# Side-chain changes in a nanobody designed against an acylphosphatase

A tyrosine on a β-strand of the target, an acylphosphatase from an unclassified Candidatus Omnitrophota bacterium, was the most distinctive residue of the site. It lay within reach of the binder's framework and two of its loops, CDR2 and CDR3. The binder was a nanobody (VHH). Every structure and binding outcome described here was predicted by computation, and none was measured.

Target sequence: MIAHILYSGRVQGVGFRYTVHRYALDLGLKGTVRNSAAGDVEIYVQGAQDDIDKMCSLIERHFDGYISNKEISYSKEDKVYHDFRITF

Starting design: QVQLVESGGGLVQAGGSLRLSCAASGRTSSIYFMGWFRQAQGKEREFVATIHAKKNFTYYTNSVKGRFTISRDDATNTVYLQMNSLKPEDTAIYYCAAAVDSDESSAYYAEYMDYWGQGTQVTVSS

The two are predicted to dock like this:
Amino acid sequence: MIAHILYSGRVQGVGFRYTVHRYALDLGLKGTVRNSAAGDVEIYVQGAQDDIDKMCSLIERHFDGYISNKEISYSKEDKVYHDFRITF
Amino acid sequence: QVQLVESGGGLVQAGGSLRLSCAASGRTSSIYFMGWFRQAQGKEREFVATIHAKKNFTYYTNSVKGRFTISRDDATNTVYLQMNSLKPEDTAIYYCAAAVDSDESSAYYAEYMDYWGQGTQVTVSS
């Protein structure tokens, strides 16, 4: 399972990407997180869907009040991510 | 108790647009997620899009992302699905659904939906 997630709001410059990275590693998830030019945080995450949902719940609890929008799409594609990285 | 009434289905040529509406009535304050599933002939009912009742959180199946947009009008308890760039493979009966459980799995699994509309046919001709 791969999810593509966009978080909008006061999400850049607040430690968002590093917090995502920590939760993804703790859950054994693979993928990437980056700041987008539009001011969003973009995540591609691969793993079991309940682990992806758990990562989202942890992020949203930690950054309650900062997130104004979330958009997520789910695909059954098996892209091969070998780790979880912060990218640019 | 919640009732869901869909409207806006029809026949459209490939590349066209349709807007579906789903009006909720009854105990609407109990709804956490509301959205759309579809069933093509001979296939299982599949998730399309849902929206959280109180947050601006939207959930899509990947095949409709960028083409479909879900939105809600809180004043009328109505959820809309704007369907652009329609393809023949989008042909299906579209069902409005609502979940009263706040668990995020309730946003996209049909088994967690507590209420269903009667469905509206969308047919996309080539």
């Amino acid at each position: 399972m791969i999810a593509h997630i966009l978080y909008s709001g006061r999400v850049q410059g607040v430690g968002f990407r590093y917090t995502v990275h920590r939760y993804a590693l703790d859950l054994g998830l693979k993928g990437t997180v980056r700041n987008s030019a539009a001011g969003d945080v973009e995540i591609y995450v691969q793993g079991a869907q309940d682990d992806i949902d758990k990562m989202c719940s942890l992020i949203e609890r930690h950054f309650d009040g900062y997130i104004s929008n979330k958009e997520i799409s789910y695909s059954k594609e098996d892209k091969v991510y070998h780790d979880f990285r912060i990218t640019f | 108790q919640v009732q869901l009434v869909e409207s806006g289905g029809g026949l459209v040529q490939a590349g066209g647009s349709l807007r579906l509406s789903c009006a909720a009535s009854g105990r609407t304050s109990s709804i956490y997620f509301m959205g759309w599933f579809r069933q093509a002939q001979g296939k299982e009912r599949e998730f399309v899009a849902t929206i959280h009742a109180k947050k601006n959180f939207t959930y899509y199946t990947n095949s409709v992302k960028g083409r479909f947009t879900i939105s809600r009008d809180d004043a009328t308890n109505t959820v809309y699905l704007q369907m652009n760039s329609l393809k023949p493979e989008d042909t299906a009966i579209y069902y409005c659904a609502a979940a009263v459980d706040s668990d995020e799995s309730s946003a996209y699994y049909a088994e967690y939906m507590d209420y269903w509309g009667q469905g509206t046919q969308v047919t996309v001709s080539s």

Residues are numbered sequentially along each chain, without an antibody numbering scheme.

In the starting model, binder residues Asn56, Thr58, Tyr60 and Asn62 formed backbone hydrogen bonds with target Lys70, Ile72 and the tyrosine, Tyr74, in the manner of paired strands. CDR3 reached an adjacent target helix bearing Gln49, Asp53 and Glu60. Each step applied one change to the working design, meaning the best design up to that point, and was compared with it.

## 1. F57D

Binder Phe57, in CDR2, rested against target Glu60, Ile67 and Lys70. Its replacement with aspartate was predicted to disfavor complex formation strongly, and the change was dropped. The variant could not be placed reliably on the target. Aspartate probably both removed the nonpolar cover over Ile67 and brought a negative charge close to Glu60.

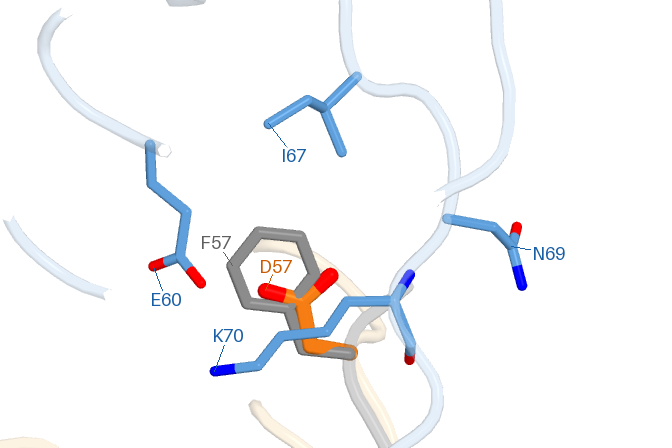
F57D laid onto the earlier design's pose near target Glu60, Ile67, Asn69 and Lys70, with the old side chain in gray, the new one in orange and target residues in blue. Each close-up shows one of several predicted models, with close polar atoms joined by dashes; the text follows the consensus of the predictions, so the two can differ.

## 2. A110V

Binder Ala110, in CDR3, had no persistent contact with the target. With valine in its place, the working design was about matched as a predicted binder, so alanine was retained. Valine made no lasting contact either, which suggested that the added bulk had nothing on the target to engage.

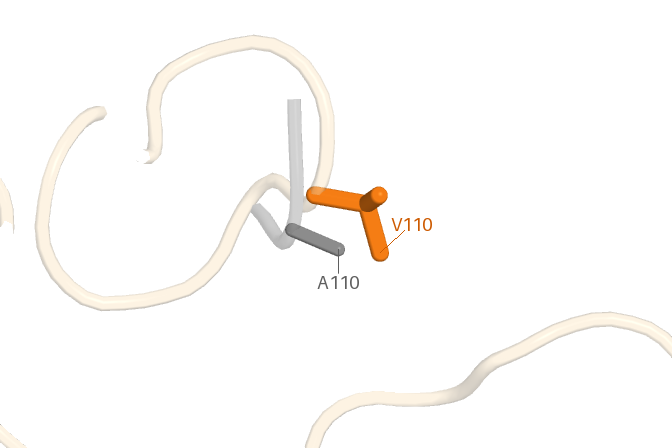
A110V, with no target residue close enough to be drawn.

## 3. Y59S

Binder Tyr59, in CDR2, lay against target Ile72 and Tyr74. The predicted effect of changing it to serine was, in short, much worse binding, and tyrosine was kept. No dependable binding arrangement emerged. Serine retained a hydroxyl group but lacked the ring that presumably covered those largely nonpolar side chains.

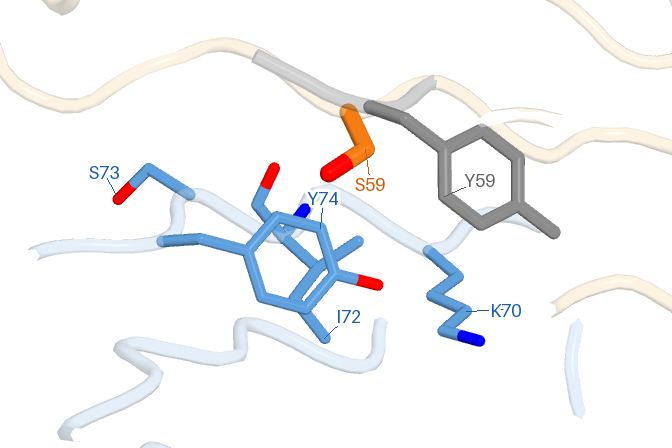
Y59S laid onto the earlier design's pose, with target Lys70, Ile72, Ser73 and Tyr74.

## 4. Y59M

Methionine was next placed at binder position 59, where tyrosine contacted target Ile72 and Tyr74. The result was a large loss of predicted binding, and the working design stood. The position of this variant on the target was uncertain. Nonpolar character alone appeared insufficient, perhaps because a flexible chain cannot reproduce a broad, flat ring.

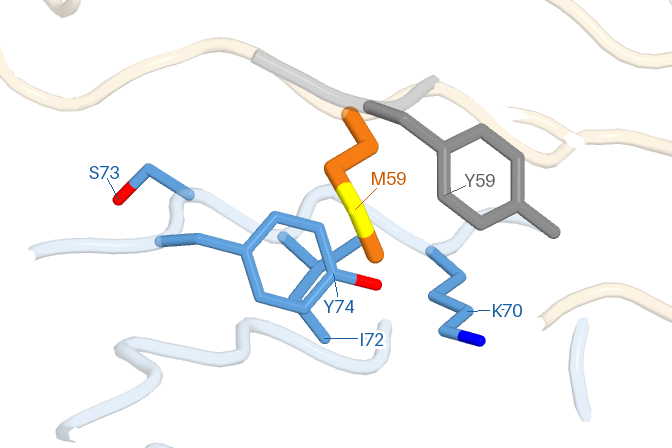
Y59M superimposed on the earlier design's pose, with target Lys70, Ile72, Ser73 and Tyr74.

## 5. F57W

Binder Phe57, which touched target Glu60, Ile67 and Lys70, was enlarged to tryptophan. Computationally, this variant bound far less favorably than the working design and was not adopted. It yielded no trustworthy model of the complex. Since tryptophan is also aromatic, the size and shape of the ring seemed to matter here.

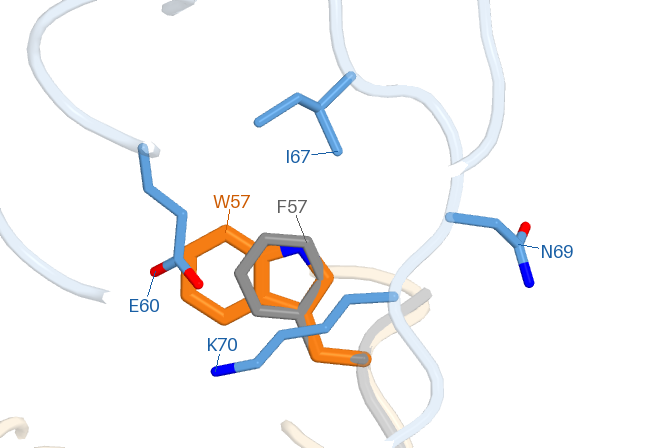
F57W laid onto the earlier design's pose, with target Glu60, Ile67, Asn69 and Lys70.

## 6. Y59R

Arginine replaced binder Tyr59 over target Ile72 and Tyr74. The change amounted to a major downgrade in predicted binding and was discarded. The modelling did not settle on a bound position. Arginine can stack on aromatic rings, but its charged, flexible side chain was probably a poor substitute on this nonpolar patch.

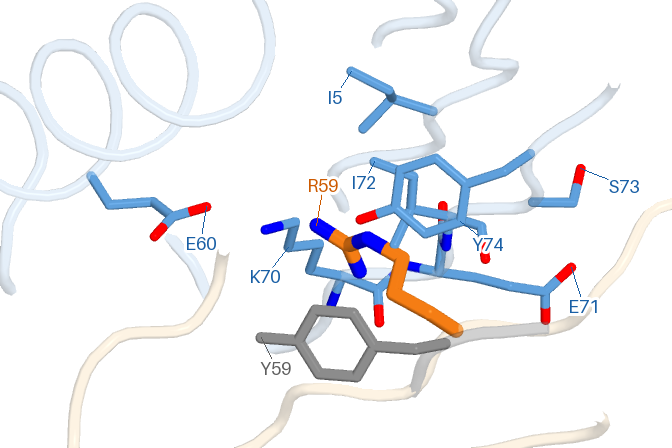
Y59R placed on the earlier design's pose, with target Ile5, Glu60, Lys70, Glu71, Ile72, Ser73 and Tyr74.

## 7. D103G

Binder Asp103, in CDR3, did not consistently touch the target. Its replacement with glycine was predicted to favor complex formation, and D103G entered the working design.

Glycine also stayed clear of the target, but the neighboring binder Glu104 now rested against target Asp53. The benefit was therefore probably indirect. Glycine may have allowed the loop to adopt a better shape, and removing a negative charge may have eased its approach to the acidic helix.

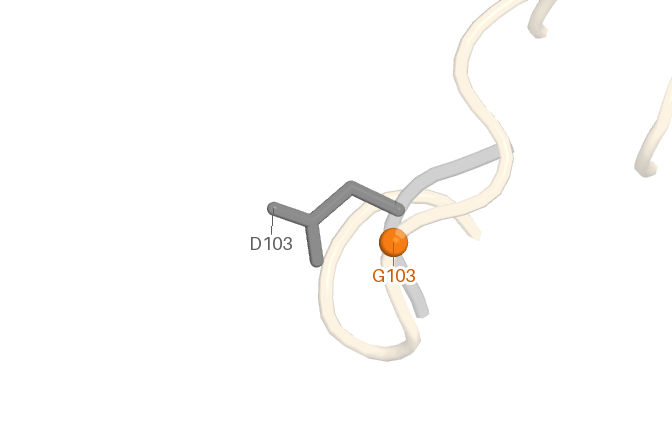
D103G, with no target residue near enough to be shown.

## 8. K54R

Binder Lys54, in CDR2, had no regular partner on the target. The arginine variant roughly equalled the working design in predicted binding and was not carried forward. Arginine preserved the positive charge and likewise found no partner, consistent with a position outside the interface.

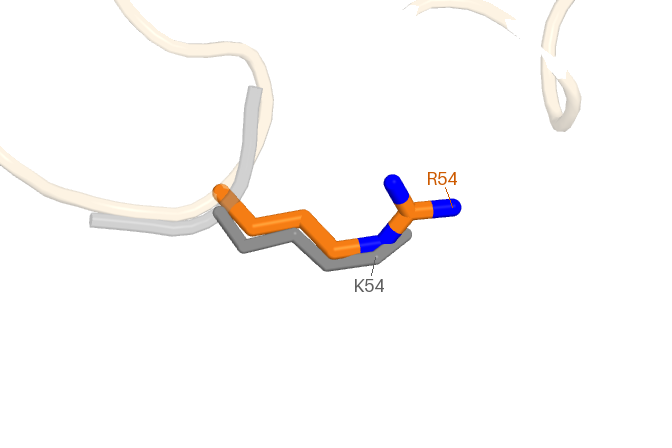
K54R, with no target residue within drawing distance.

## 9. S105Y

In the working design, binder Ser105 in CDR3 formed a hydrogen bond with target Asp53. The computed verdict on a change to tyrosine was worse binding, so serine remained. Tyrosine instead touched target Asp50 and hydrogen-bonded to it. These new contacts apparently did not compensate for losing the link to Asp53, which a short hydroxyl side chain was better placed to make.

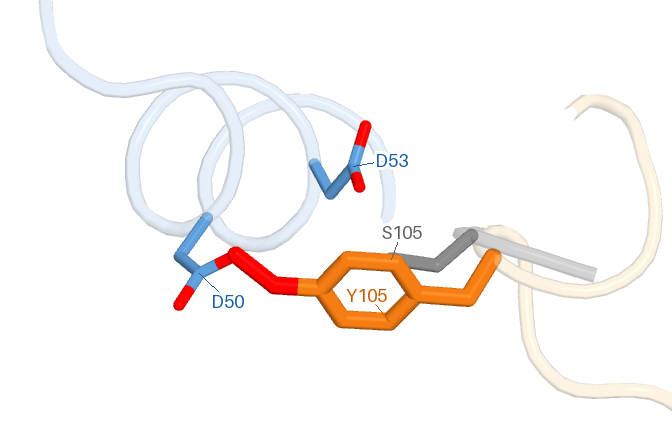
S105Y with target Asp50 and Asp53.

## 10. S105I

Binder Ser105, the hydrogen-bond partner of target Asp53, was changed to isoleucine. A large loss of binding was predicted, and the change was rejected. No reliable complex was obtained. Isoleucine has no side-chain hydrogen-bond donor, and its branched hydrocarbon was probably ill suited to the nearby carboxylates.

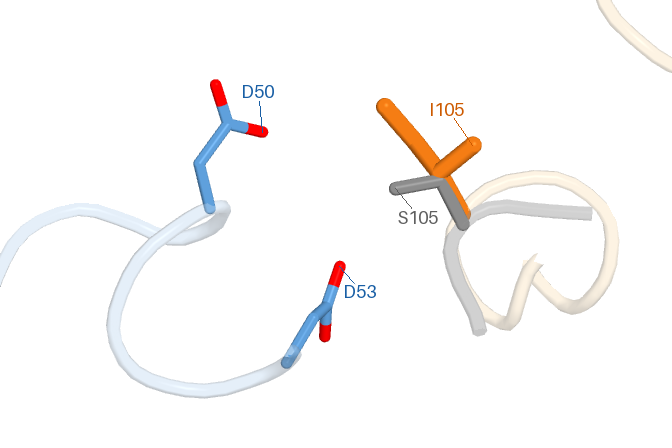
S105I with target Asp50 and Asp53.

## 11. Y59K

Binder Tyr59, whose persistent contact was now with target Ile72, was replaced with lysine. In the computation, this variant compared very unfavorably with the working design and was set aside. Its placement on the target remained unresolved. Like arginine, lysine offered length and charge where a ring appeared to be needed.

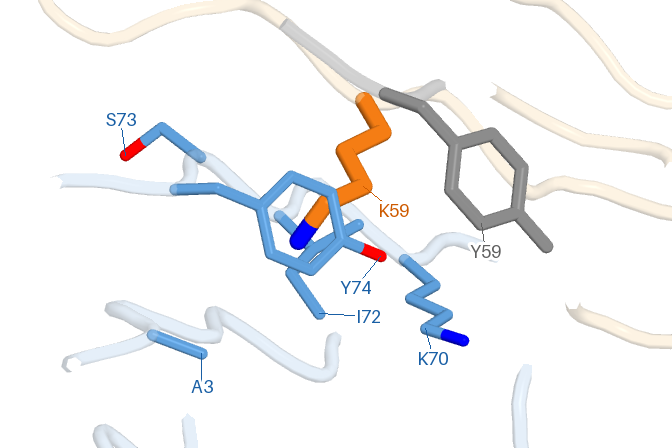
Y59K laid onto the earlier design's pose, with target Ala3, Lys70, Ile72, Ser73 and Tyr74.

## 12. F57W

Tryptophan was tested at binder position 57 in the design carrying D103G, where phenylalanine touched target Glu60, Ile67, Asn69 and Lys70. It represented a downgrade in predicted binding, and phenylalanine was kept.

This time the complex could be modelled. Tryptophan maintained contact with Glu60 and Lys70 but lost Ile67 and Asn69, suggesting that the larger ring could not sit as closely against this part of the site.

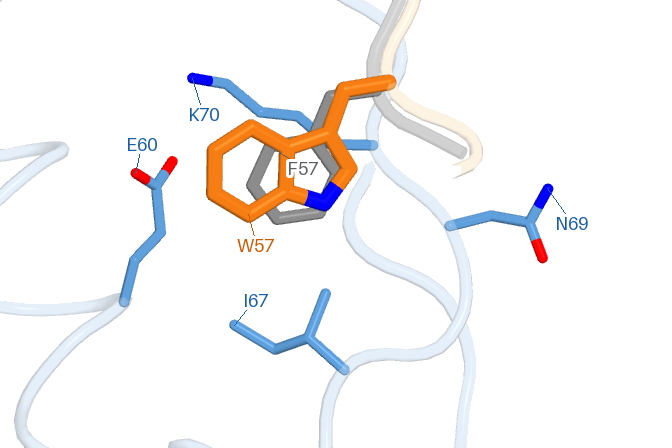
F57W with target Glu60, Ile67, Asn69 and Lys70.

## 13. Y59I

Isoleucine was substituted for binder Tyr59, opposite target Ile72. The change was predicted to disfavor complex formation heavily and was not retained. The variant had no well-defined position on the target. Together with methionine, this result indicated that an aliphatic side chain, whether branched or linear, could not stand in for tyrosine.

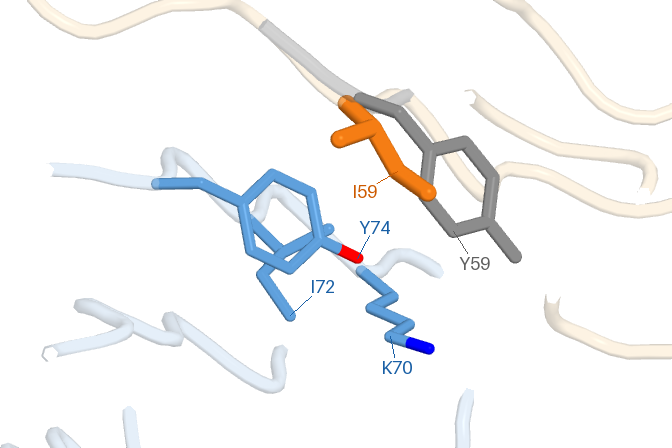
Y59I superimposed on the earlier design's pose, with target Lys70, Ile72 and Tyr74.

## 14. S105G

Binder Ser105, hydrogen-bonded to target Asp53, was reduced to glycine. The working design remained the better predicted binder and went on unchanged.

Glycine only grazed Asp53. Binder Glu104 also lost its salt bridge with target Lys70, along with its proximity to the like-charged Glu60. The serine hydrogen bond may thus have helped hold this stretch of CDR3 in place, a role that none of the substitutes filled.

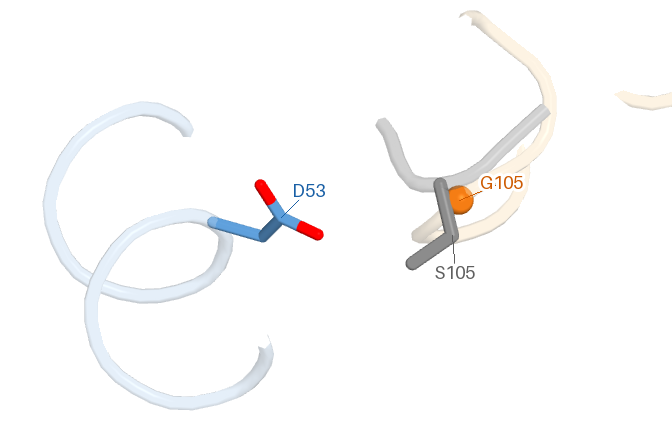
S105G with target Asp53.

## 15. Y59S

Serine was tested at binder position 59 in the design carrying D103G, where tyrosine lay against target Ile72. Predicted binding was, in a word, worse, and tyrosine stayed.

Serine made only marginal contact with target Ile72 and Tyr74. In CDR3, binder Glu104 lost its contact with target Asp53, its salt bridge with Lys70 and its closeness to Glu60. The ring at position 59 may therefore have supported the seating of CDR3 as well as covering the strand.

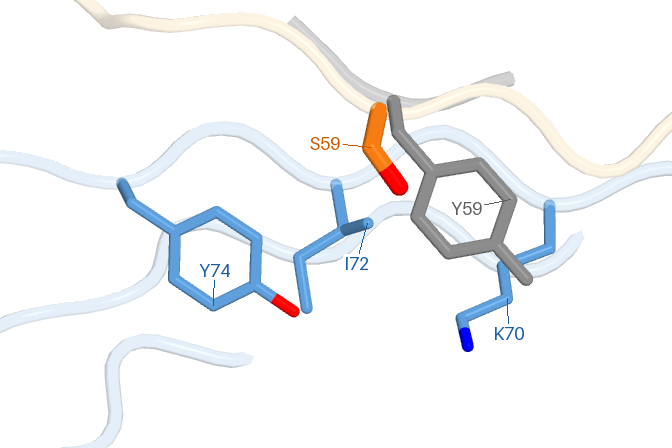
Y59S with target Lys70, Ile72 and Tyr74.

## 16. S106A

Binder Ser106, in CDR3, made no sustained contact with the target. Changing it to alanine produced an improvement in predicted binding, and S106A joined D103G in the working design. Alanine made no sustained contact either, so the contacts did not explain the gain. An effect on the conformation of the loop was one possibility.

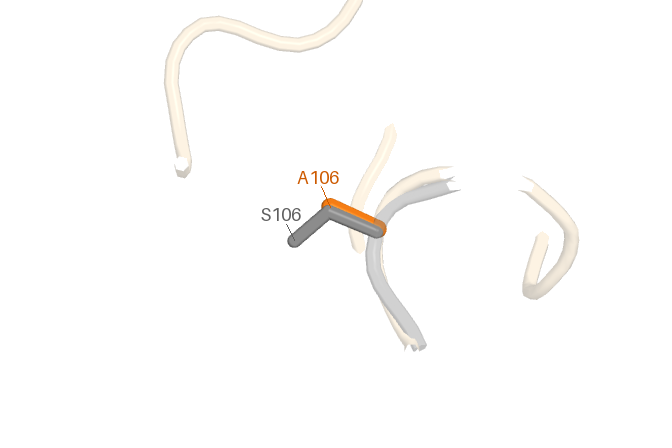
S106A, with no target residue close enough to be drawn.

## 17. E104D

Binder Glu104, in CDR3, formed a salt bridge with target Lys70, touched Asp53 and lay near the negative charges of Asp53 and Glu60. Computationally, the aspartate variant bound less favorably than the working design, and glutamate was retained.

Aspartate kept the same interactions, which left the difference unexplained by contacts. Being one methylene shorter, it may have reached Lys70 with poorer geometry.

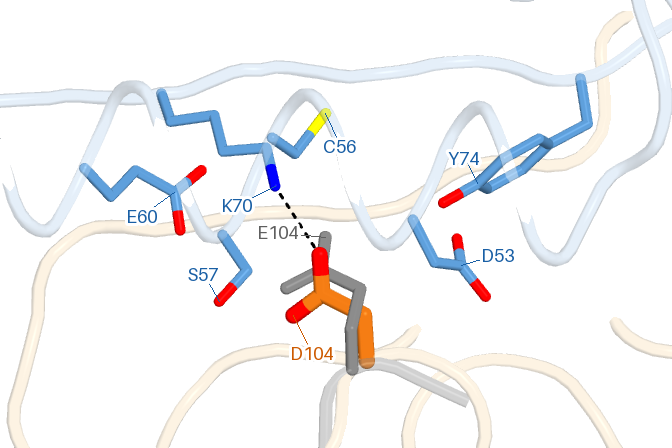
E104D with target Asp53, Cys56, Ser57, Glu60, Lys70 and Tyr74.

## 18. Y109D

Binder Tyr109, in CDR3, formed a hydrogen bond with target Gln49 on the helix. Its replacement with aspartate amounted to a major upgrade in predicted binding, and Y109D was adopted.

Aspartate preserved a hydrogen bond to Gln49, whose amide suits a carboxylate partner, while binder Tyr108 lost its own bond to that residue. Binder Glu104 gained contact with target Cys56, and its charge no longer lay close to that of Asp53, although the residues still touched. The smaller side chain may have let CDR3 settle against the helix with less repulsion.

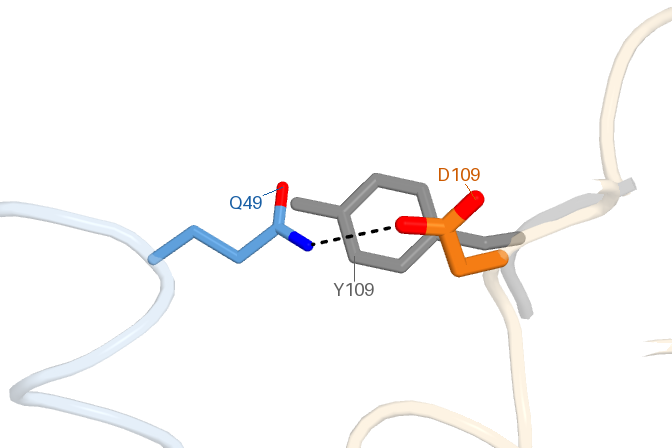
Y109D with target Gln49.

## The final design

The best design overall carried D103G, S106A and Y109D, all in CDR3. It was predicted to bind far better than the starting design, and its interface was modelled with confidence.

Final design: QVQLVESGGGLVQAGGSLRLSCAASGRTSSIYFMGWFRQAQGKEREFVATIHAKKNFTYYTNSVKGRFTISRDDATNTVYLQMNSLKPEDTAIYYCAAAVDSGESAAYDAEYMDYWGQGTQVTVSS

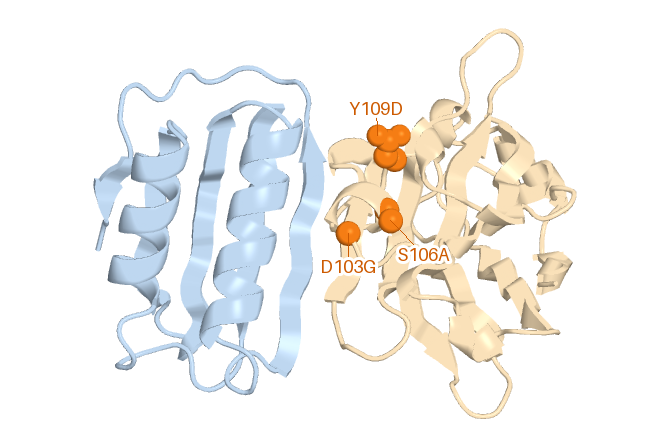
The whole final complex, with the target in pale blue, the binder in pale orange and the side chains that differ from the start as orange spheres.

## What the predictions favor at this site

The modelled interface rested on backbone pairing of binder residues 56, 58, 60 and 62 with target Lys70, Ile72 and Tyr74. Binder Phe47 and Tyr108 also contacted target Tyr74, Tyr108 hydrogen-bonded to target Asp53, and binder Lys65 hydrogen-bonded to target His4 and Ser73. None of these binder positions was varied, so their side-chain preferences remained untested.

Along the strand, the predictions favored phenylalanine at binder position 57, against target Glu60, Ile67, Asn69 and Lys70, and tyrosine at position 59, over target Ile72 and Tyr74. They argued against aspartate or the larger tryptophan at 57, and against small, aliphatic or positively charged residues at 59, where no other aromatic was tried.

Toward the helix, they favored polar side chains of the appropriate length: glutamate at binder position 104 for target Lys70, serine at 105 for target Asp53, and aspartate at 109 for target Gln49. Shortening Glu104, or making position 105 bulky or removing its side chain, lowered predicted binding. Among positions without direct contact, the conservative changes at 54 and 110 made little difference, whereas the predictions favored the small residues glycine at 103 and alanine at 106, beside those that gripped the helix.